Researcher: The target is a PadR family transcriptional regulator from Chloroflexota.

Target sequence: MTNAELAILGLVLEKPRHGYEIEQTIEERGMRDWTEVGFSSIYYILNKLEKRGLITSHKEAAPGKGPDRKVYSATDQGGAAWHQATIEALSEPGVPTQSFLLGLAGLPAIADEQAVEALRAYKVKLEERRDGLEAKWKGSGQFMPLFLDGMFEYSFRLVETEIAWLEEFIQKLEAQKGNTS

Starting minibinder: MKKKKKRTSKKLLKELKKLKKEIESNGGNSFSSKSQKMFFAMALLHSDGPITDEENELLKEVFS

Structure prediction before any mutation:
Amino acid sequence: MTNAELAILGLVLEKPRHGYEIEQTIEERGMRDWTEVGFSSIYYILNKLEKRGLITSHKEAAPGKGPDRKVYSATDQGGAAWHQATIEALSEPGVPTQSFLLGLAGLPAIADEQAVEALRAYKVKLEERRDGLEAKWKGSGQFMPLFLDGMFEYSFRLVETEIAWLEEFIQKLEAQKGNTS
Amino acid sequence: MKKKKKRTSKKLLKELKKLKKEIESNGGNSFSSKSQKMFFAMALLHSDGPITDEENELLKEVFS
Repeated sequence: MTNAELAILGLVLEKPRHGYEIEQTIEERGMRDWTEVGFSSIYYILNKLEKRGLITSHKEAAPGKGPDRKVYSATDQGGAAWHQATIEALSEPGVPTQSFLLGLAGLPAIADEQAVEALRAYKVKLEERRDGLEAKWKGSGQFMPLFLDGMFEYSFRLVETEIAWLEEFIQKLEAQKGNTS
Repeated sequence: MKKKKKRTSKKLLKELKKLKKEIESNGGNSFSSKSQKMFFAMALLHSDGPITDEENELLKEVFS
């Protein structure tokens, strides 16, 4: 089950929803940032989940003069699938999105100066993400249950590790230029 | 141009209030409530800006 499928199933598990409400909720909650769900894929995913028996739909009269609209509801199988997907996410290491590694693989095709400039810009954005995570996580008087504290700690440690690695790698690239002079 | 934006924080407060209302209607231990808490936690992690005092009080209530 993809992140987008899990997210949409979860919205239907919250309560029965029209397809437009699912789309609206995804936008309002900023869910595209971590699901990578596209606008055109929502109805495709709903159809896929329904074919798998994880959700059902029925028609209700639209407010006003429009045609009937589908209301989606989760099934017991949908709830069980959501639960199982959560366990699998914690027990089955995935292959993360590789766009940064693809950039690194492309380094031989670009000048070292361009690479250093790009990597420094990337580092600034990581530092901004780190600072934002820290502000939420360590704010004075903040309450965080263990699972949420864990989510912030994990994310903070990853971004710090990325920053530290990146600093070292930029130095190696700069030292490479110095060695050729 | 590097200033953090708070527009996601305003939406988070609204969604916290909605989540509290849904929990009151369906029970705090329902599978639906657990799913909604998961997606809210993801939205919080990816939102801009710090957690406000009002949001923190609602977090204590919802996730306790």

Modeller: All the structures and outcomes here are computed predictions, and none is an experimental measurement.

Researcher: Does S35->E with M42->W compromise binding relative to the starting design?

Modeller: Yes, it is predicted to compromise it severely. In the binder's second helix, S35 grazes target G10, while M42 rests against target W34 and M151. Larger side chains may crowd these sites, but the mutant has no reliable bound model to confirm that.

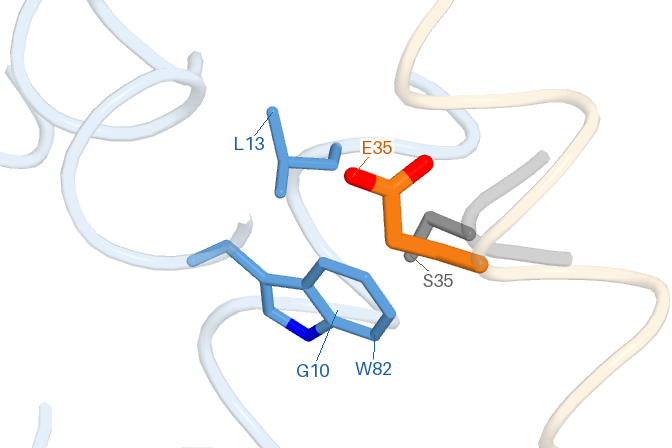
S35->E near target G10, L13 and W82, with the old side chain gray, the new one orange and target residues blue. In every panel, a dashed line is a polar contact in that particular model; only those that persist from model to model count as bonds in the text.

Researcher: If we introduce I51->V and F63->M, should we expect the binder to improve?

Modeller: No, expect a steep decline. Binder loop residue I51 lies against target K136 and Q142, and F63, in the binder's third helix, meets target P145 and F147. The mutant cannot be placed with confidence, so lost hydrophobic contact is only a plausible cause.

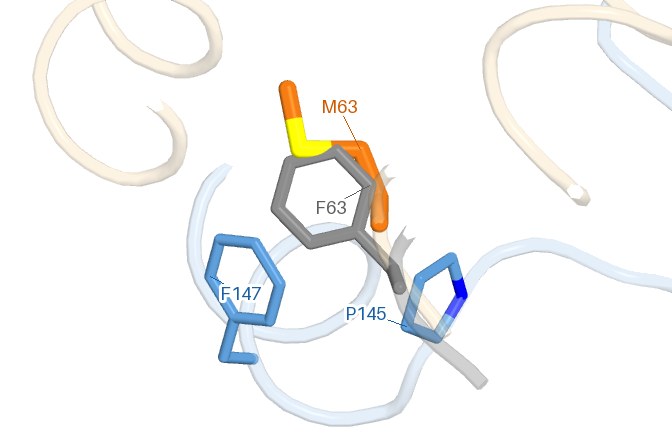
F63->M beside target P145 and F147.

Researcher: Is the mutant with F39->R and H46->T a weaker or stronger partner?

Modeller: Weaker, the prediction suggests. In the second helix, F39 sits among target A7, G10, M31 and W34. Arginine keeps M31 and forms a salt bridge with target E14, but approaches the target's positive R17 and R29. Binder T46 loses histidine's contact with target W34, so either mutation could be costly.

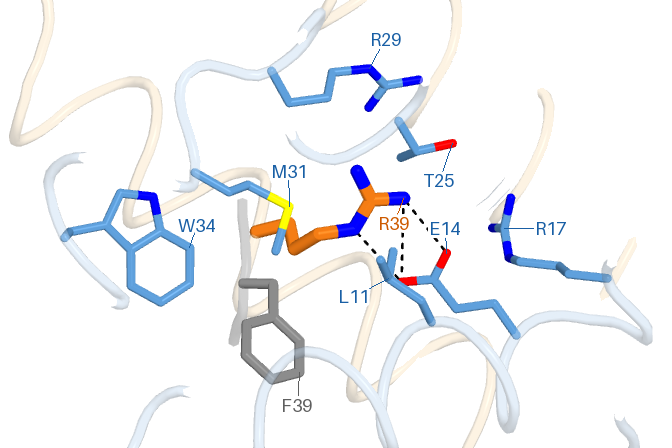
F39->R among target L11, E14, R17, R29 and M31.

Researcher: Does F39->L with S47->E weaken or strengthen binding?

Modeller: It weakens predicted binding. Leucine reaches target L11 and E14 but gives up A7 and M31, perhaps fitting less well than a flat ring. In the binder's loop, E47 keeps serine's backbone hydrogen bond to target K136, though it may still share the blame.

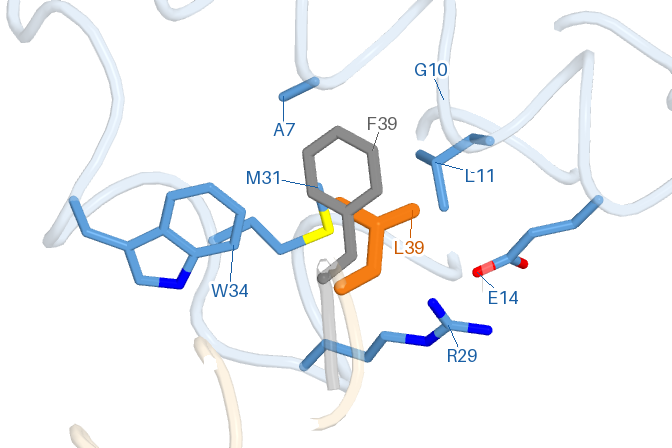
F39->L among target A7, G10, L11, E14, M31 and W34.

Researcher: Is binding preserved, improved or reduced following F31->M and F63->Q?

Modeller: Greatly reduced, by prediction. The second helix loses a ring against target L13 and W82, and the third loses one against target P145 and F147. That probably strips two hydrophobic patches, although no trustworthy bound structure emerges.

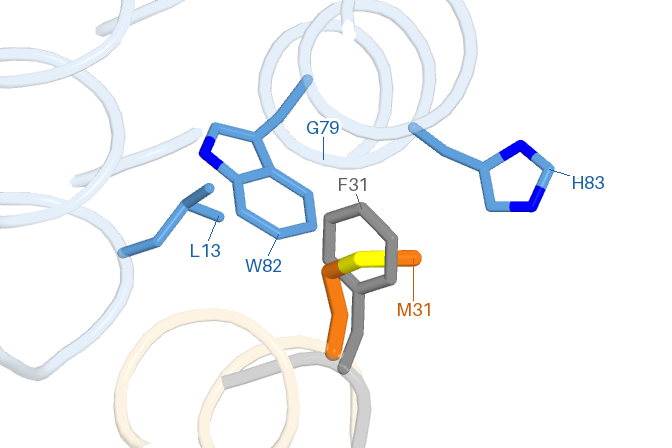
F31->M near target L13 and W82.

Researcher: What would you expect from D48->W together with I51->Y?

Modeller: Expect much weaker binding. In the binder's loop, D48 only brushes target K136, while I51 nestles against K136 and Q142. Two bulky rings may not fit there, but the mutant's placement is too uncertain to tell.

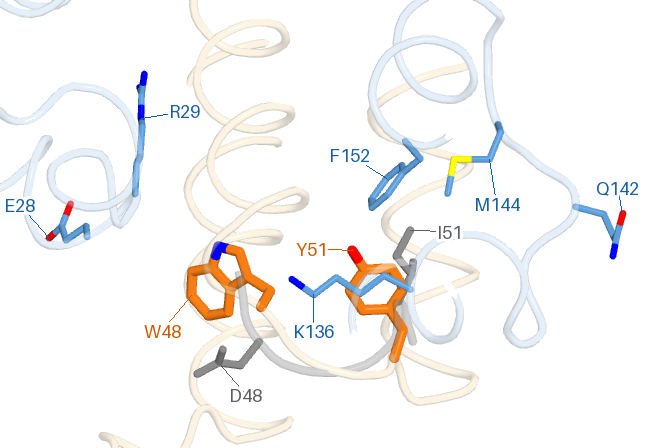
I51->Y and D48->W with target K136, Q142, M144 and F152.

Researcher: Do Q36->N and K60->V compromise binding relative to the current lead?

Modeller: Yes, modelled binding falls. In the second helix, N36 makes fuller contact with target E14 than glutamine does. In the third, valine only skims target F143 and P145, whereas lysine lies against F143. Losing that long side chain may outweigh the added contact.

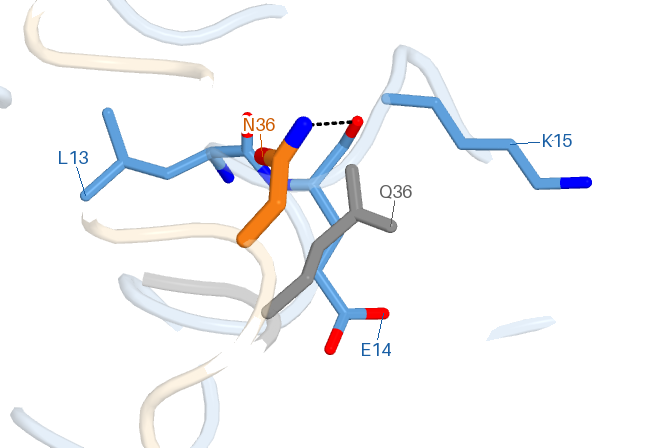
Q36->N beside target L13, E14 and K15.

Researcher: Should we expect an improvement from S32->A and A41->P?

Modeller: No, expect a large decline. Binder S32 contacts target E14, and binder A41 contacts target M151. Proline lacks a backbone amide hydrogen and may disrupt the second helix, though there is no dependable complex to inspect and the mutations are not separated.

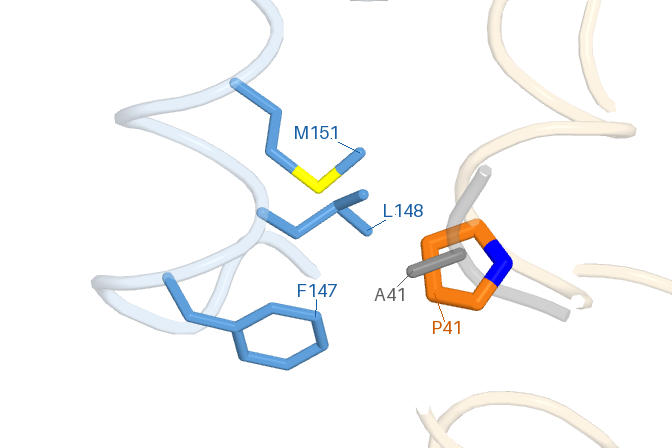
A41->P near target F147, L148 and M151.

Researcher: Does S35->N alone make a weaker or stronger partner?

Modeller: Apparently neither, as predicted binding is about the same. Where serine grazes target G10, asparagine hydrogen-bonds to its backbone and to target E14. These bonds may only repay the cost of displacing water. The starting design remains the current lead.

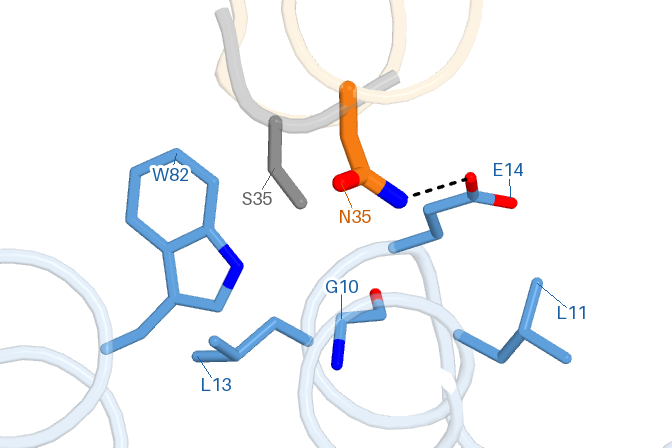
S35->N beside target G10 and E14.

Researcher: Does F39->M with H46->D weaken or strengthen binding?

Modeller: It is predicted to weaken it. Binder M39 keeps target A7, M31 and W34 but loses G10, and binder D46 only grazes target W34, where histidine rests against it. Losing either ring could be responsible, and neither mutation is kept.

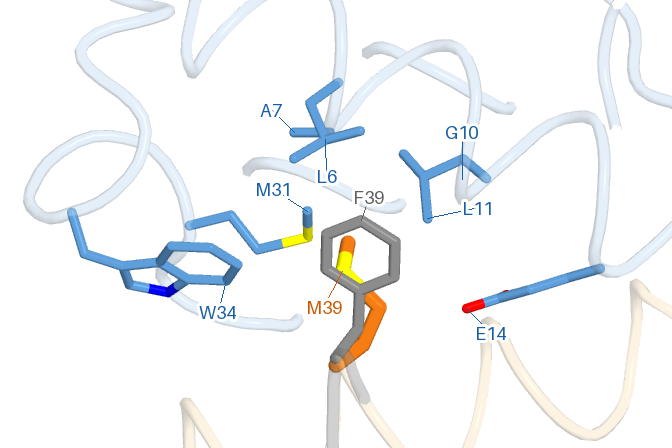
F39->M among target A7, G10, M31 and W34.

Researcher: Is binding preserved, improved or reduced following L59->M?

Modeller: Improved, in the model. This third-helix leucine has no consistent target contact, while methionine lightly touches target F143 and L148. Its flexible chain may suit that hydrophobic patch, but such faint contacts explain little. M59 is carried forward in the current lead.

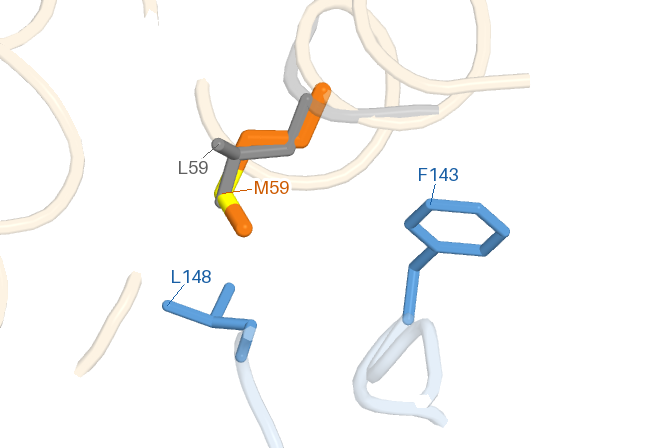
L59->M near target F143 and L148.

Researcher: What would you expect from adding K11->E and K34->G?

Modeller: Expect weaker binding. In the binder's first helix, position 11 loses its light touch on target E28, and binder E15 loses its salt bridge to target R29. Binder G34 brushes target W82, which lysine does not steadily reach, but glycine may loosen the second helix.

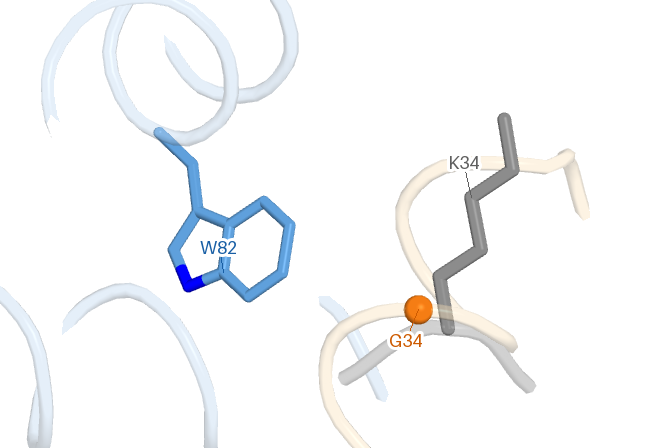
K34->G beside target W82.

Researcher: Do E15->K and M59->R compromise binding?

Modeller: Yes, heavily, according to the prediction. Binder K15 contacts target E28 and R29 without glutamate's salt bridge, and binder R59 brings a charge against hydrophobic target L148. Binder L44 also loses target L148 and F152, suggesting a disturbed nonpolar patch.

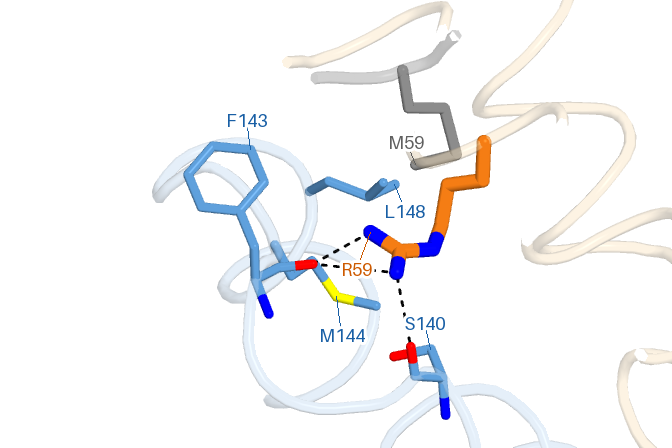
M59->R near target S140, F143, M144 and L148.

Researcher: If we introduce I51->T, should the binder improve?

Modeller: No, expect a decline. Threonine loses isoleucine's contact with target K136 and scarcely reaches Q142, while binder N56 loses its hydrogen bond to the target's F143 backbone. The loop seems to need isoleucine's nonpolar bulk and shape.

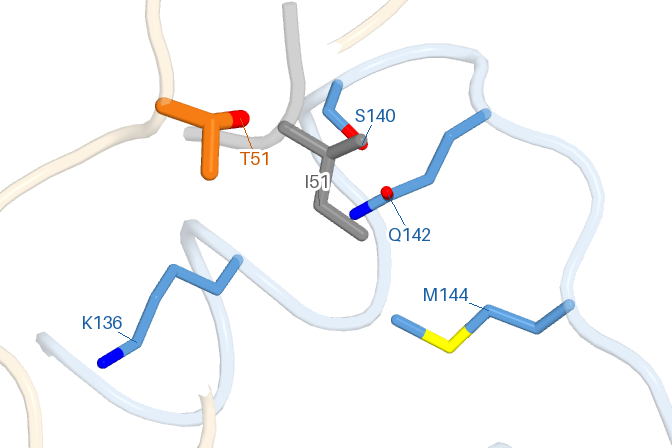
I51->T beside target K136 and Q142.

Researcher: Is the mutant with E15->F and F39->H a weaker or stronger partner?

Modeller: Stronger, the model indicates. Binder F15 rests on target R29, giving up the salt bridge. Binder H39 keeps a ring against target A7, L11, M31 and W34 and adds a hydrogen bond to R29, which may suit this partly polar pocket. Neither earns sole credit, and both join the current lead.

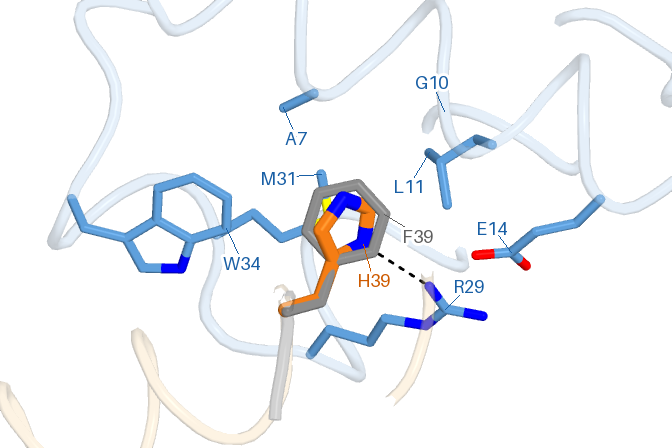
F39->H among target A7, L11, R29, M31 and W34.

Researcher: Does S35->N with Q36->M weaken or strengthen binding?

Modeller: It strengthens computed binding. Binder N35 keeps the hydrogen bond that serine now makes to target E14 and adds one to the G10 backbone. M36 touches target R29 less than glutamine does, while binder H39 settles against R29. Since S35->N alone is neutral on the starting design, the gain may depend on M36 or the intervening mutations. N35 and M36 are both kept.

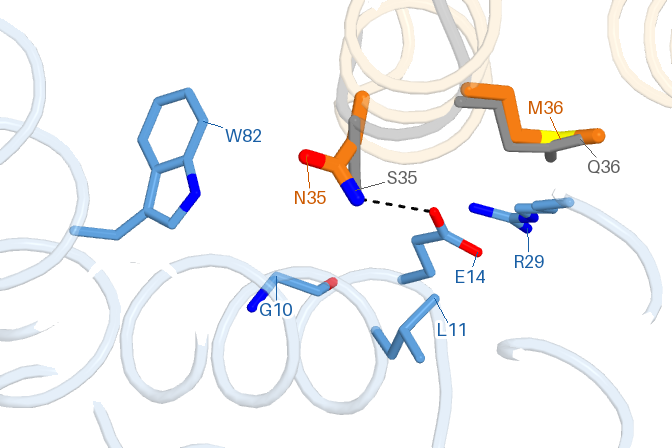
S35->N and Q36->M near target G10, E14 and R29.

Researcher: Is binding preserved, improved or reduced following F31->H and N56->P?

Modeller: Sharply reduced, by prediction. Binder F31 covers target G10, L13, E14 and W82, whereas histidine just skims L13. In the third helix, proline loses N56's hydrogen bonds to the target backbone at G141 and F143. Both losses could matter.

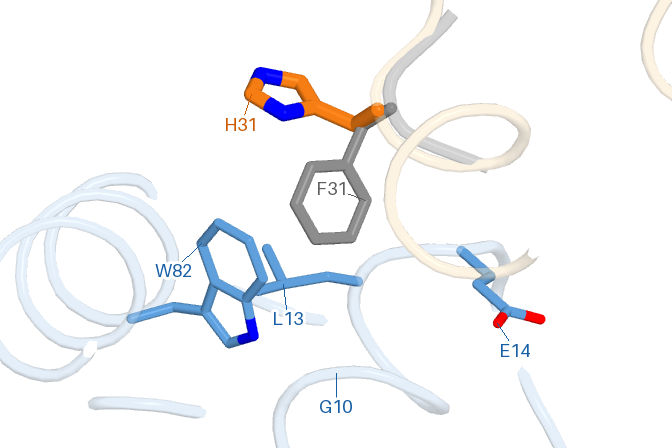
F31->H among target G10, L13, E14 and W82.

Researcher: Which design is best overall?

Modeller: The one carrying E15->F, S35->N, Q36->M, F39->H and L59->M, which is predicted to bind far better than the start.

Its sequence: MKKKKKRTSKKLLKFLKKLKKEIESNGGNSFSSKNMKMHFAMALLHSDGPITDEENELMKEVFS

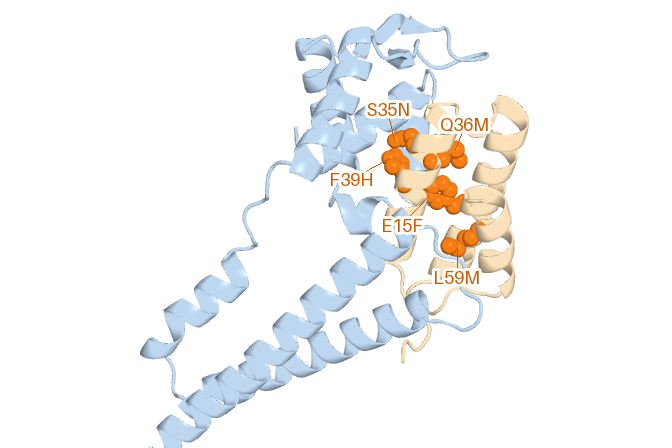
The final complex, with the target pale blue, the binder pale orange and the mutated side chains as orange spheres.

Researcher: What does this target want from a binder?

Modeller: The predictions favor hydrophobic contact edged with hydrogen bonds. That means phenylalanine at binder 31 against target L13 and W82, and at 63 against target F143, P145 and F147. Binder A41, L44 and L45 cover the target patch from F147 to F152, binder M42 and H46 meet target W34, and binder I51 fits against target K136 and Q142. Methionine is preferred to leucine at binder 59.

For hydrogen bonds, they favor binder H39 toward target R29, alongside binder F15; N35 toward target G10 and E14, alongside binder M36; S47 toward target K136; and N56 toward the target backbone.

They disfavor removing the interface rings, prolines in the helices, bulky rings in the loop, a smaller residue at 51, and charges at 35, 39 or 59. Most of those warnings come from paired mutations, so individual blame stays uncertain.